A lone tryptophan, set between two glycines on a strand, marked a site otherwise rich in glutamate and aspartate. It belonged to the target, a regulator of ribonuclease activity B domain-containing protein from Rheinheimera sp. SA_1. The binder was a nanobody of 114 residues. Nothing was assayed: the structures and all effects on binding were a model's predictions.

Target sequence: MYKINAFIVIYLMFKSCFVTAQGGTIVDELIAENAEVVSRMVADGMNLSIPYEVEFIAVFPTEEAADQVAMLYVVDSKAGNKFKNIETRPGEEGEMELLLVKSMLVTAPGITEFEIQLIERAKMHGGYADGWGVLSE

Starting nanobody: QVQLVESGGGLVQAGGSLRLSCAASGSILIYARMGWYRQAPGKQRELVAAIRARGHTYYADSVKGRFTLSRDNAKNTVYLQMNSLKPEDTAVYYCNVRLSREYWGQGTQVTVSS

Folding the sequences together gives this model.
Amino acid sequence: MYKINAFIVIYLMFKSCFVTAQGGTIVDELIAENAEVVSRMVADGMNLSIPYEVEFIAVFPTEEAADQVAMLYVVDSKAGNKFKNIETRPGEEGEMELLLVKSMLVTAPGITEFEIQLIERAKMHGGYADGWGVLSE
Amino acid sequence: QVQLVESGGGLVQAGGSLRLSCAASGSILIYARMGWYRQAPGKQRELVAAIRARGHTYYADSVKGRFTLSRDNAKNTVYLQMNSLKPEDTAVYYCNVRLSREYWGQGTQVTVSS
Repeated sequence: MYKINAFIVIYLMFKSCFVTAQGGTIVDELIAENAEVVSRMVADGMNLSIPYEVEFIAVFPTEEAADQVAMLYVVDSKAGNKFKNIETRPGEEGEMELLLVKSMLVTAPGITEFEIQLIERAKMHGGYADGWGVLSE
Repeated sequence: QVQLVESGGGLVQAGGSLRLSCAASGSILIYARMGWYRQAPGKQRELVAAIRARGHTYYADSVKGRFTLSRDNAKNTVYLQMNSLKPEDTAVYYCNVRLSREYWGQGTQVTVSS
């Protein structure tokens, strides 16, 4: 099954952007962007049939906000949705970062599903999702 | 392992321009925060400019309006365009990538003569 982009691009959504609540157009753009990244991973020779430690980052204006969202993921991890690492750390411009490391298959739908939840949770506390990555050997 | 390769440094007269590049290898950096730091002799390393994965940028006050950071995700490369250079911009410039850990390049020398 070849998935074409009938989807639209988005960009993002960064935060400051008030477009975070635009519904399906934003999701379609995230899926398309992530599919491009995943395609490049395959083209670079990565074997995506095995799981990787995928790193997700969100950014918050305060330590309290970052910690509140981190706790949601701690609760998820205790309930069986395990994380390899859940960490808050200071950014370099006065902000706080939440780093989430999860072992998972790298697929556009799976990554996008996780990012959407992170976007929603971060937004409730004044933050925004700031991408994902995988380090491979 | 992530490796960072800086290029574009050199000697330039005050008022001139240089463009620094930092290319990353060994991983996919499309969604990594990347930044430039500089360190002049006898001074502490300072953050000059950074670009977050989704495009938010930061510039130190001393360079705002003169330096522009951009990224080319297809090449895993970040560019720092430095215009209106001043002697006080003289330093070794280091590229930095931040994921779960921080990765640093070897540095490239920028010298601005008056």

Numbering ran sequentially along each chain and followed no antibody scheme. Each mutant was built on the best design so far, initially the starting nanobody, and its swaps were carried forward only if it did better.

With threonine in place of Tyr31 in CDR1 and lysine in place of Arg98 in CDR3, predicted binding was maintained. Threonine gave up the ring's packing against target Glu33 and Val37, and lysine lost the salt bridges to target Glu92 and Glu97. The pose shifted, and new contacts from binder Ile28 and Leu29 to target Leu135 and Met41 may have compensated.

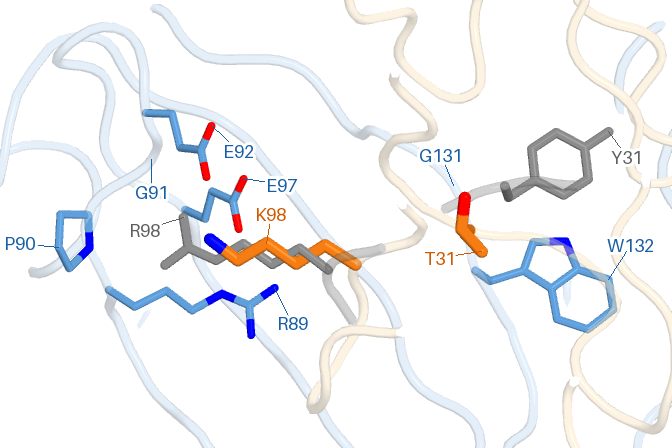
Threonine in place of Tyr31 and lysine in place of Arg98, with old side chains gray, new ones orange, and target residues including Glu92, Glu97 and Trp132 blue. Throughout, dashed lines are the polar contacts of just the one model drawn; the description keeps to bonds found in a majority of the models.

Against the best design so far, phenylalanine in place of both Leu29 and Ala32 in CDR1, with arginine in place of Ala53 in CDR2, won on modelled binding. The pose shifted, and two previously idle positions met the target's tryptophan strand: Phe29 at Gly133, and Phe32 along Gly131, Trp132 and Gly133. Glycine leaves backbone exposed for a flat ring to cover. Binder Arg53 added salt bridges to target Glu33 and Glu115. All three swaps were kept, their separate contributions unresolved.

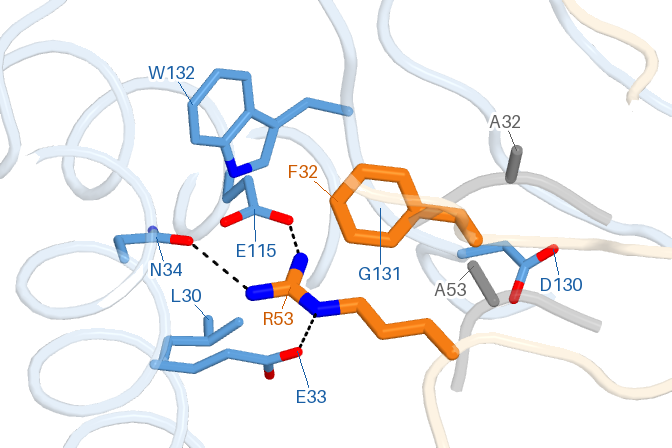
Arginine in place of Ala53 and phenylalanine in place of Ala32, with target Glu33, Glu115, Asp130 and Trp132.

The computed effect of isoleucine in place of Phe32, leucine in place of Arg98 and arginine in place of Ser100 was detrimental. Isoleucine reached target Ile57 but left Gly133, and leucine lost a hydrogen bond to the backbone of target Pro90. In CDR3, Arg100 traded serine's side-chain hydrogen bond with target Glu55 for a salt bridge to target Glu53 and extra packing, apparently too little to offset the losses.

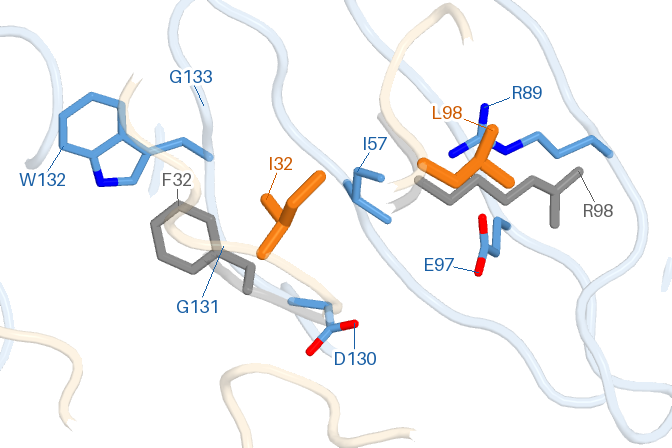
Isoleucine in place of Phe32 and leucine in place of Arg98, with target Ile57, Arg89 and Trp132.

With leucine in place of Phe29 and aspartate in place of Phe32, affinity was expected to fall. Leucine only grazed target Arg40. Aspartate formed a salt bridge to target Arg89, but it left the tryptophan strand and sat near target Glu97. Lost aromatic packing and charge repulsion were both plausible costs.

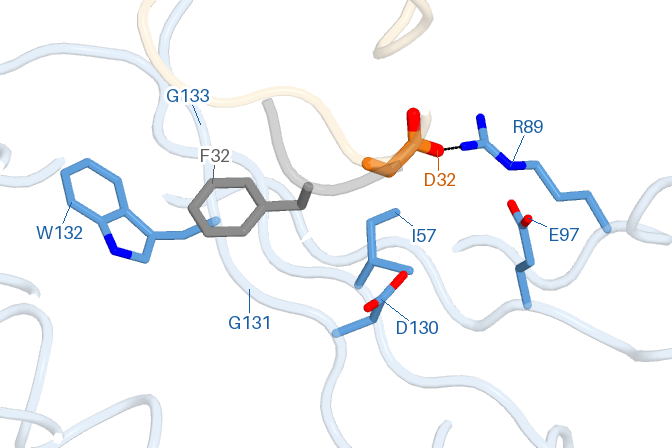
Aspartate in place of Phe32, with target Ile57, Arg89, Glu97 and Trp132.

When the binder took on lysine in place of Arg33 in CDR1 and leucine in place of Arg98, its modelled engagement was preserved. Lysine still paired with target Glu92 and switched from Glu93 to Glu97, suggesting that either cation could serve this acidic patch. Leucine stayed against target Arg89 without arginine's like charge, perhaps balancing the lost bond to target Pro90.

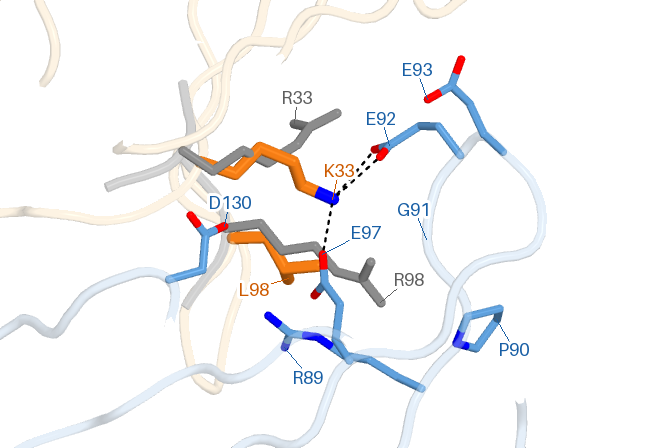
Leucine in place of Arg98 and lysine in place of Arg33, with target Arg89, Glu92, Glu93 and Glu97.

With valine in place of Ile30 in CDR1 and aspartate in place of Asn96 in CDR3, predicted binding stayed about level. Valine touched target Gly133, where isoleucine had lacked a steady partner. Aspartate put a negative charge beside target Glu92, which asparagine had only brushed. A small gain and a small penalty may have cancelled.

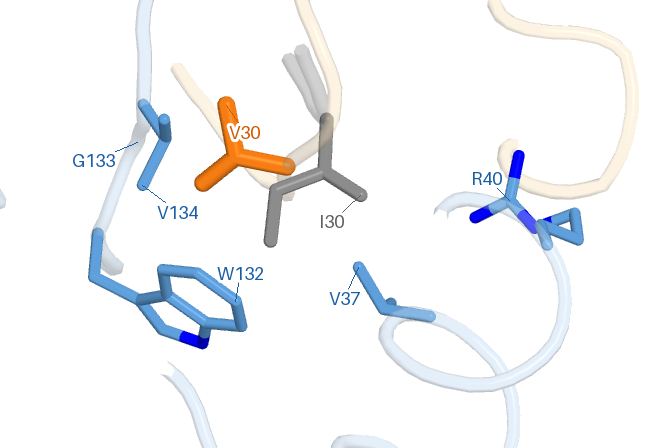
Valine in place of Ile30, with target Val37, Trp132 and Gly133.

Against the best design so far, proline in place of Thr57 in CDR2 and glycine in place of Leu99 in CDR3 came out ahead on computed binding. Position 57 had no lasting target contact before or after. Glycine kept the backbone hydrogen bond to target Arg89 and gave up target Leu135, which binder Phe32 now reached. Removing leucine may have made room for the ring, or proline may have stiffened its loop. Both swaps were carried forward.

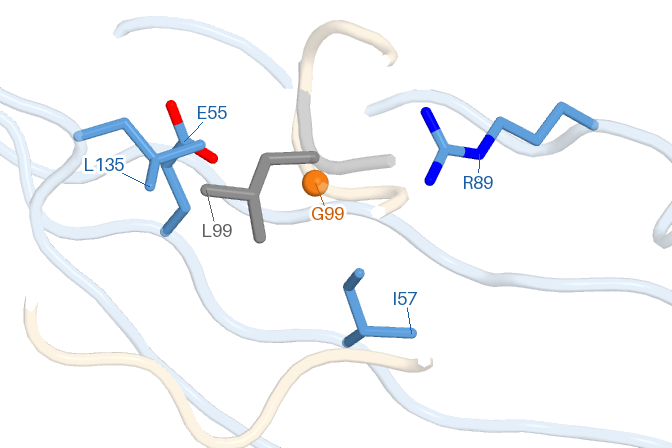
Glycine in place of binder Leu99, with target Glu55, Ile57, Arg89 and Leu135.

The predicted effect of tyrosine in place of Phe32 and lysine in place of Arg101 in CDR3 was neutral. Tyrosine packed less widely than phenylalanine but hydrogen-bonded to target Glu55 and the backbone of Gly133. Lysine dropped the salt bridge to target Glu137. Either ring seemed acceptable at position 32, and that bridge did not appear essential.

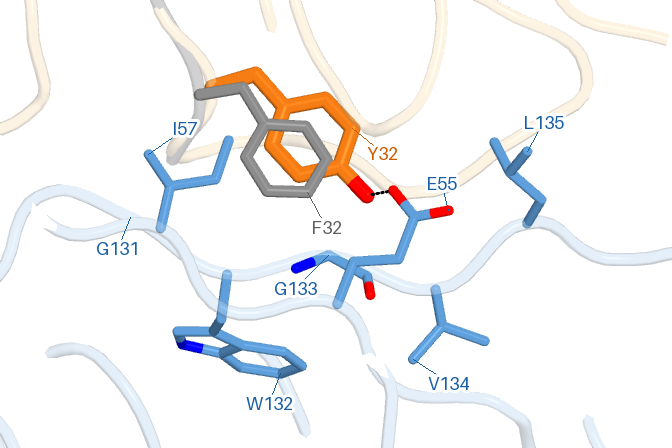
Tyrosine in place of Phe32, with target Glu55, Trp132 and Gly133.

For a binder carrying tyrosine in place of Phe29 and leucine in place of Arg101, affinity was predicted to drop. Phe29 had by now settled against target Val37, Arg40, Met41, Asp44 and Met46. Tyrosine stayed in that patch and hydrogen-bonded to Asp44, while leucine lost the bridge to target Glu137. Binder Phe32 and Tyr103 also slipped off target Leu135, so the cost may have been partly indirect.

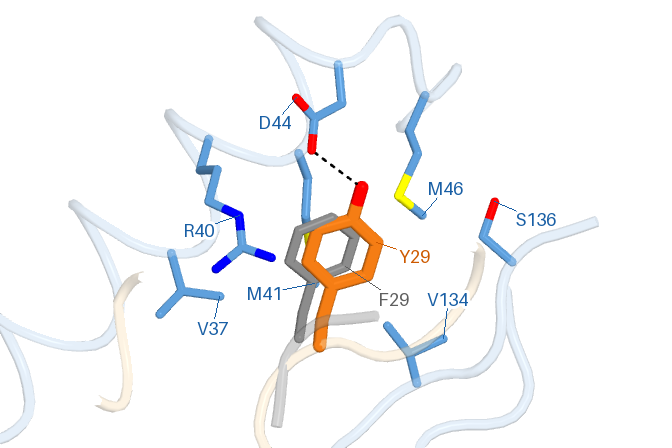
Tyrosine in place of Phe29, with target Met41, Asp44, Met46 and Val134.

When the binder took on glycine in place of Ile30 and arginine in place of Met34, both in CDR1, its modelled engagement was enhanced. Glycine gave up isoleucine's packing against target Leu135, and position 34 remained without a steady partner. Binder Ser27 gained a backbone hydrogen bond with target Ser136, and Phe32 left target Ile57, Gly131 and Trp132 while gaining Val134. Glycine's flexibility may have let the loop settle along the strand, though the contacts could not reveal any role for Arg34. Both swaps were retained.

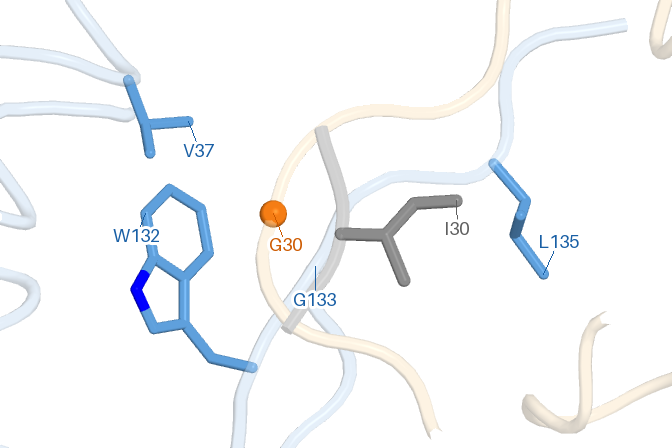
Glycine in place of Ile30, with target Val37, Trp132, Gly133 and Leu135.

With tyrosine in place of Phe32, lysine in place of Arg52 in CDR2 and histidine in place of Ser100, predicted binding was greatly reduced. Arginine had bridged target Glu95, Glu97 and Asp130, whereas lysine bridged only Glu95. Tyrosine and histidine both hydrogen-bonded to target Glu55. Since Tyr32 had been tolerated earlier, a likely cost was the loss of arginine's broad guanidinium group, which can engage several carboxylates, although histidine could not be cleared.

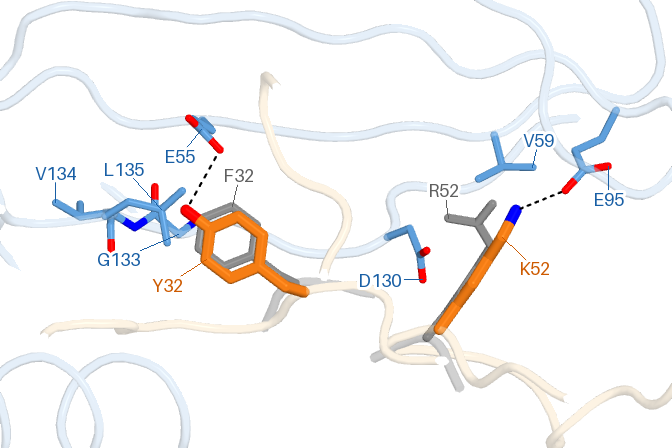
Tyrosine in place of Phe32 and lysine in place of Arg52, with target Glu55, Glu95, Asp130 and Gly133.

Against the best design so far, arginine in place of Tyr31, alanine in place of Phe32 and leucine in place of Gly99 lost heavily on computed binding. Arginine formed a salt bridge to target Glu33 but left Val37. Alanine kept none of the ring's contacts with target Glu55, Gly133, Val134 and Leu135, and leucine added no packing. Removing neighboring rings probably left much of this surface uncovered.

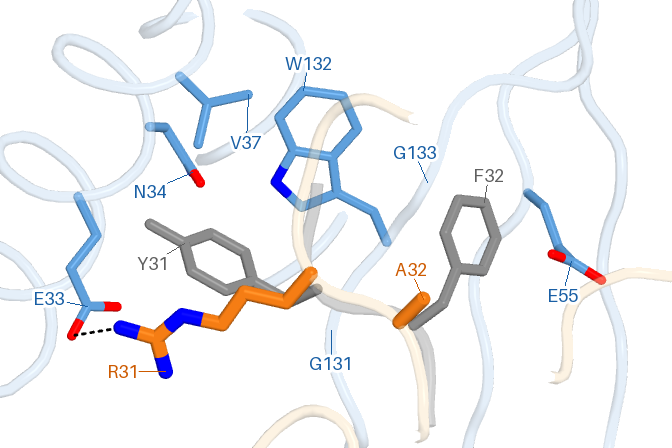
Arginine in place of Tyr31 and alanine in place of Phe32, with target Glu33, Val37, Glu55 and Gly133.

The modelled effect of arginine in place of Tyr31 and alanine in place of Ser100 was unfavorable. Arginine exchanged tyrosine's packing and hydrogen bond at target Glu33 for a salt bridge to Glu36, but came close to target Arg40. Alanine lacked the hydroxyl that had bonded to target Glu55. Even on an acidic target, an added cation could meet a like charge.

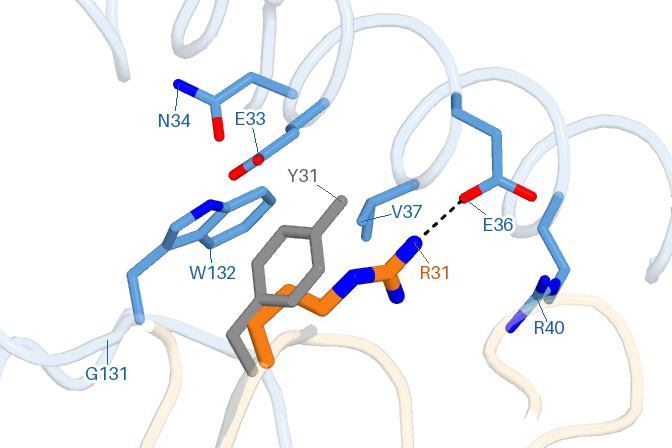
Arginine in place of Tyr31, with target Glu33, Glu36, Val37 and Arg40.

With lysine in place of Phe29 and aspartate in place of Ser100, affinity was expected to fall steeply. No reliable pose emerged, so only the old contacts offered clues. Lysine would have brought a charge against target Met41 and Met46, and aspartate would have faced the like-charged target Glu55.

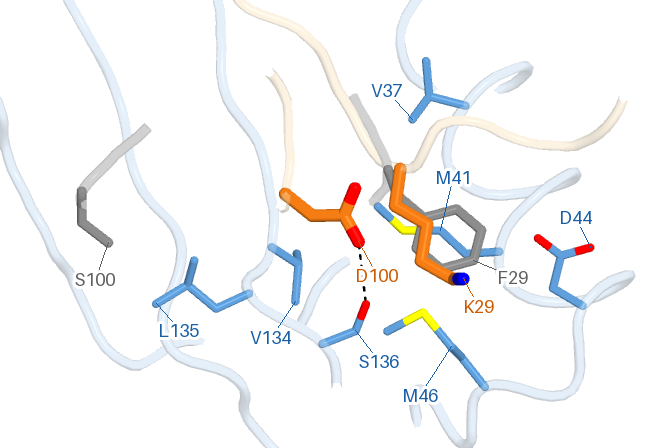
Lysine in place of Phe29 and aspartate in place of Ser100, with target Met41, Asp44, Met46 and Leu135.

When the binder took on tryptophan in place of Phe29 and alanine in place of Tyr31, its predicted engagement was severely impaired. Tryptophan preserved phenylalanine's contacts. Alanine kept the backbone bond to target Trp132 but lost the hold on the target helix at Glu33 and Val37. The missing tyrosine looked the likelier cause, though neither swap was tested alone.

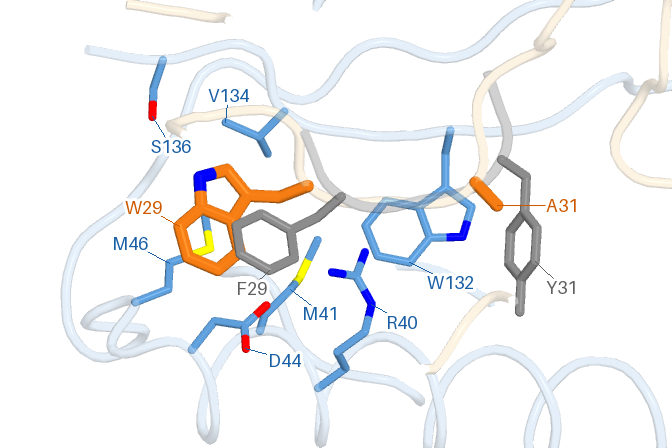
Tryptophan in place of Phe29 and alanine in place of Tyr31, with target Met41, Met46, Trp132 and Val134.

With histidine in place of Phe29 and tryptophan in place of Gly99, computed binding was reduced. The more polar histidine still met target Met41 and Met46 but lost Asp44. Tryptophan packed widely, including against target Glu55, Ile57 and Trp132, while binder Phe32 lost target Glu55, Val134 and Leu135. Bulk at position 99 apparently competed with that ring for space.

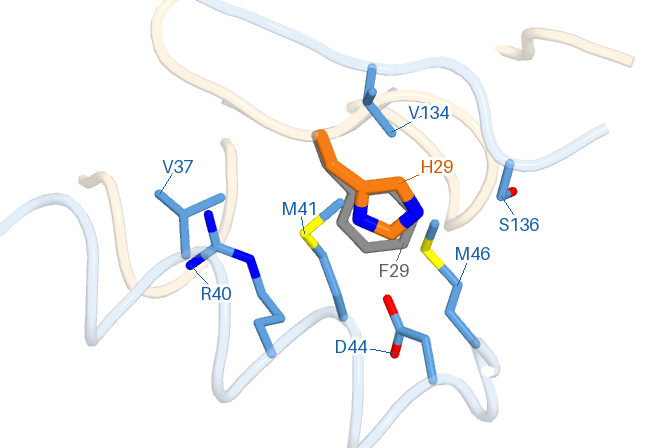
Histidine in place of Phe29, with target Met41, Asp44 and Met46.

Against the best design so far, proline in place of Phe29 and glycine in place of Arg53 roughly tied on predicted binding. Proline kept nonpolar contact with target Met41 and Met46 and the backbone bond to Val134. Glycine shed arginine's side-chain contacts, but neighboring binder Arg54 took over target Asn34 and Glu115, which probably cushioned the loss.

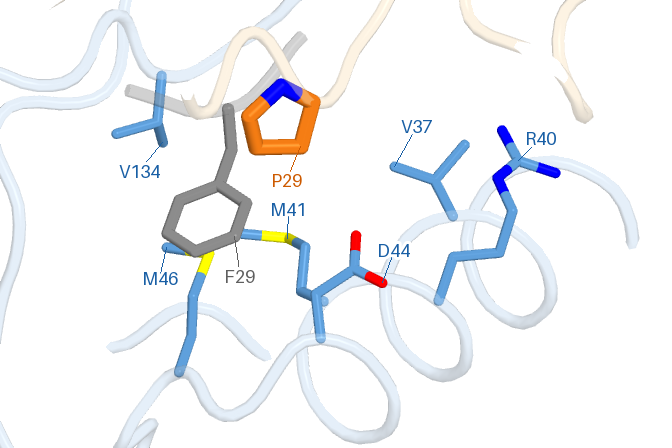
Proline in place of Phe29, with target Met41, Met46 and Val134.

The computed effect of isoleucine in place of Arg52 and phenylalanine in place of Tyr103 in CDR3 was detrimental. Phenylalanine rested against target Leu135 just as tyrosine had. Isoleucine touched target Tyr128 and Asp130 but could form no salt bridges. Binder Arg33 picked up target Glu95 and Glu97, seemingly an incomplete substitute.

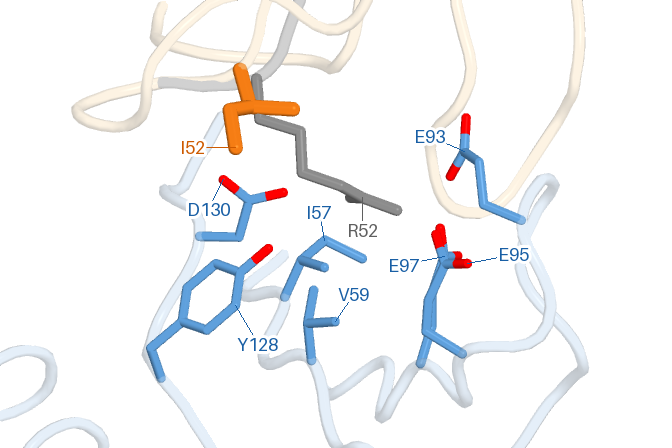
Isoleucine in place of Arg52, with target Glu95, Glu97, Tyr128 and Asp130.

The best design overall carried Phe29, Gly30, Phe32, Arg34, Arg53, Pro57 and Gly99. It was predicted to bind far better than the starting nanobody, through a confidently modelled interface.

Final sequence: QVQLVESGGGLVQAGGSLRLSCAASGSIFGYFRRGWYRQAPGKQRELVAAIRRRGHPYYADSVKGRFTLSRDNAKNTVYLQMNSLKPEDTAVYYCNVRGSREYWGQGTQVTVSS

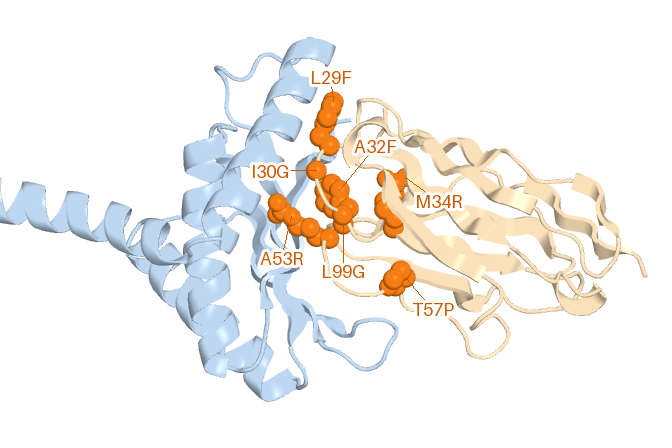
The whole final complex, with the target pale blue, the binder pale orange and side chains that differ from the start as orange spheres.

The predictions favored a CDR1 that paired its backbone with target Trp132, Val134 and Ser136 while its side chains covered the surface alongside. That meant a nonpolar residue at binder position 29 for the target's methionines, tyrosine at 31 for the helix, and phenylalanine or possibly tyrosine at 32. Tyr31 seemed to matter in the later pose, since threonine had been tolerated at the outset. Glycines at binder positions 30 and 99 each accompanied a gain, plausibly by giving flexibility and room.

For the target's acidic residues, the predictions favored arginine specifically at binder position 52, a cation at 33, an arginine at 53 or 54 within reach of target Glu115, and serine at 100 for target Glu55. Because swaps always came in groups, these preferences remained inferences. The changes to avoid in the binder were charge at 29 or 32, loss of the rings at 31 and 32, replacement of Arg52, bulk at 99 and an acid at 100.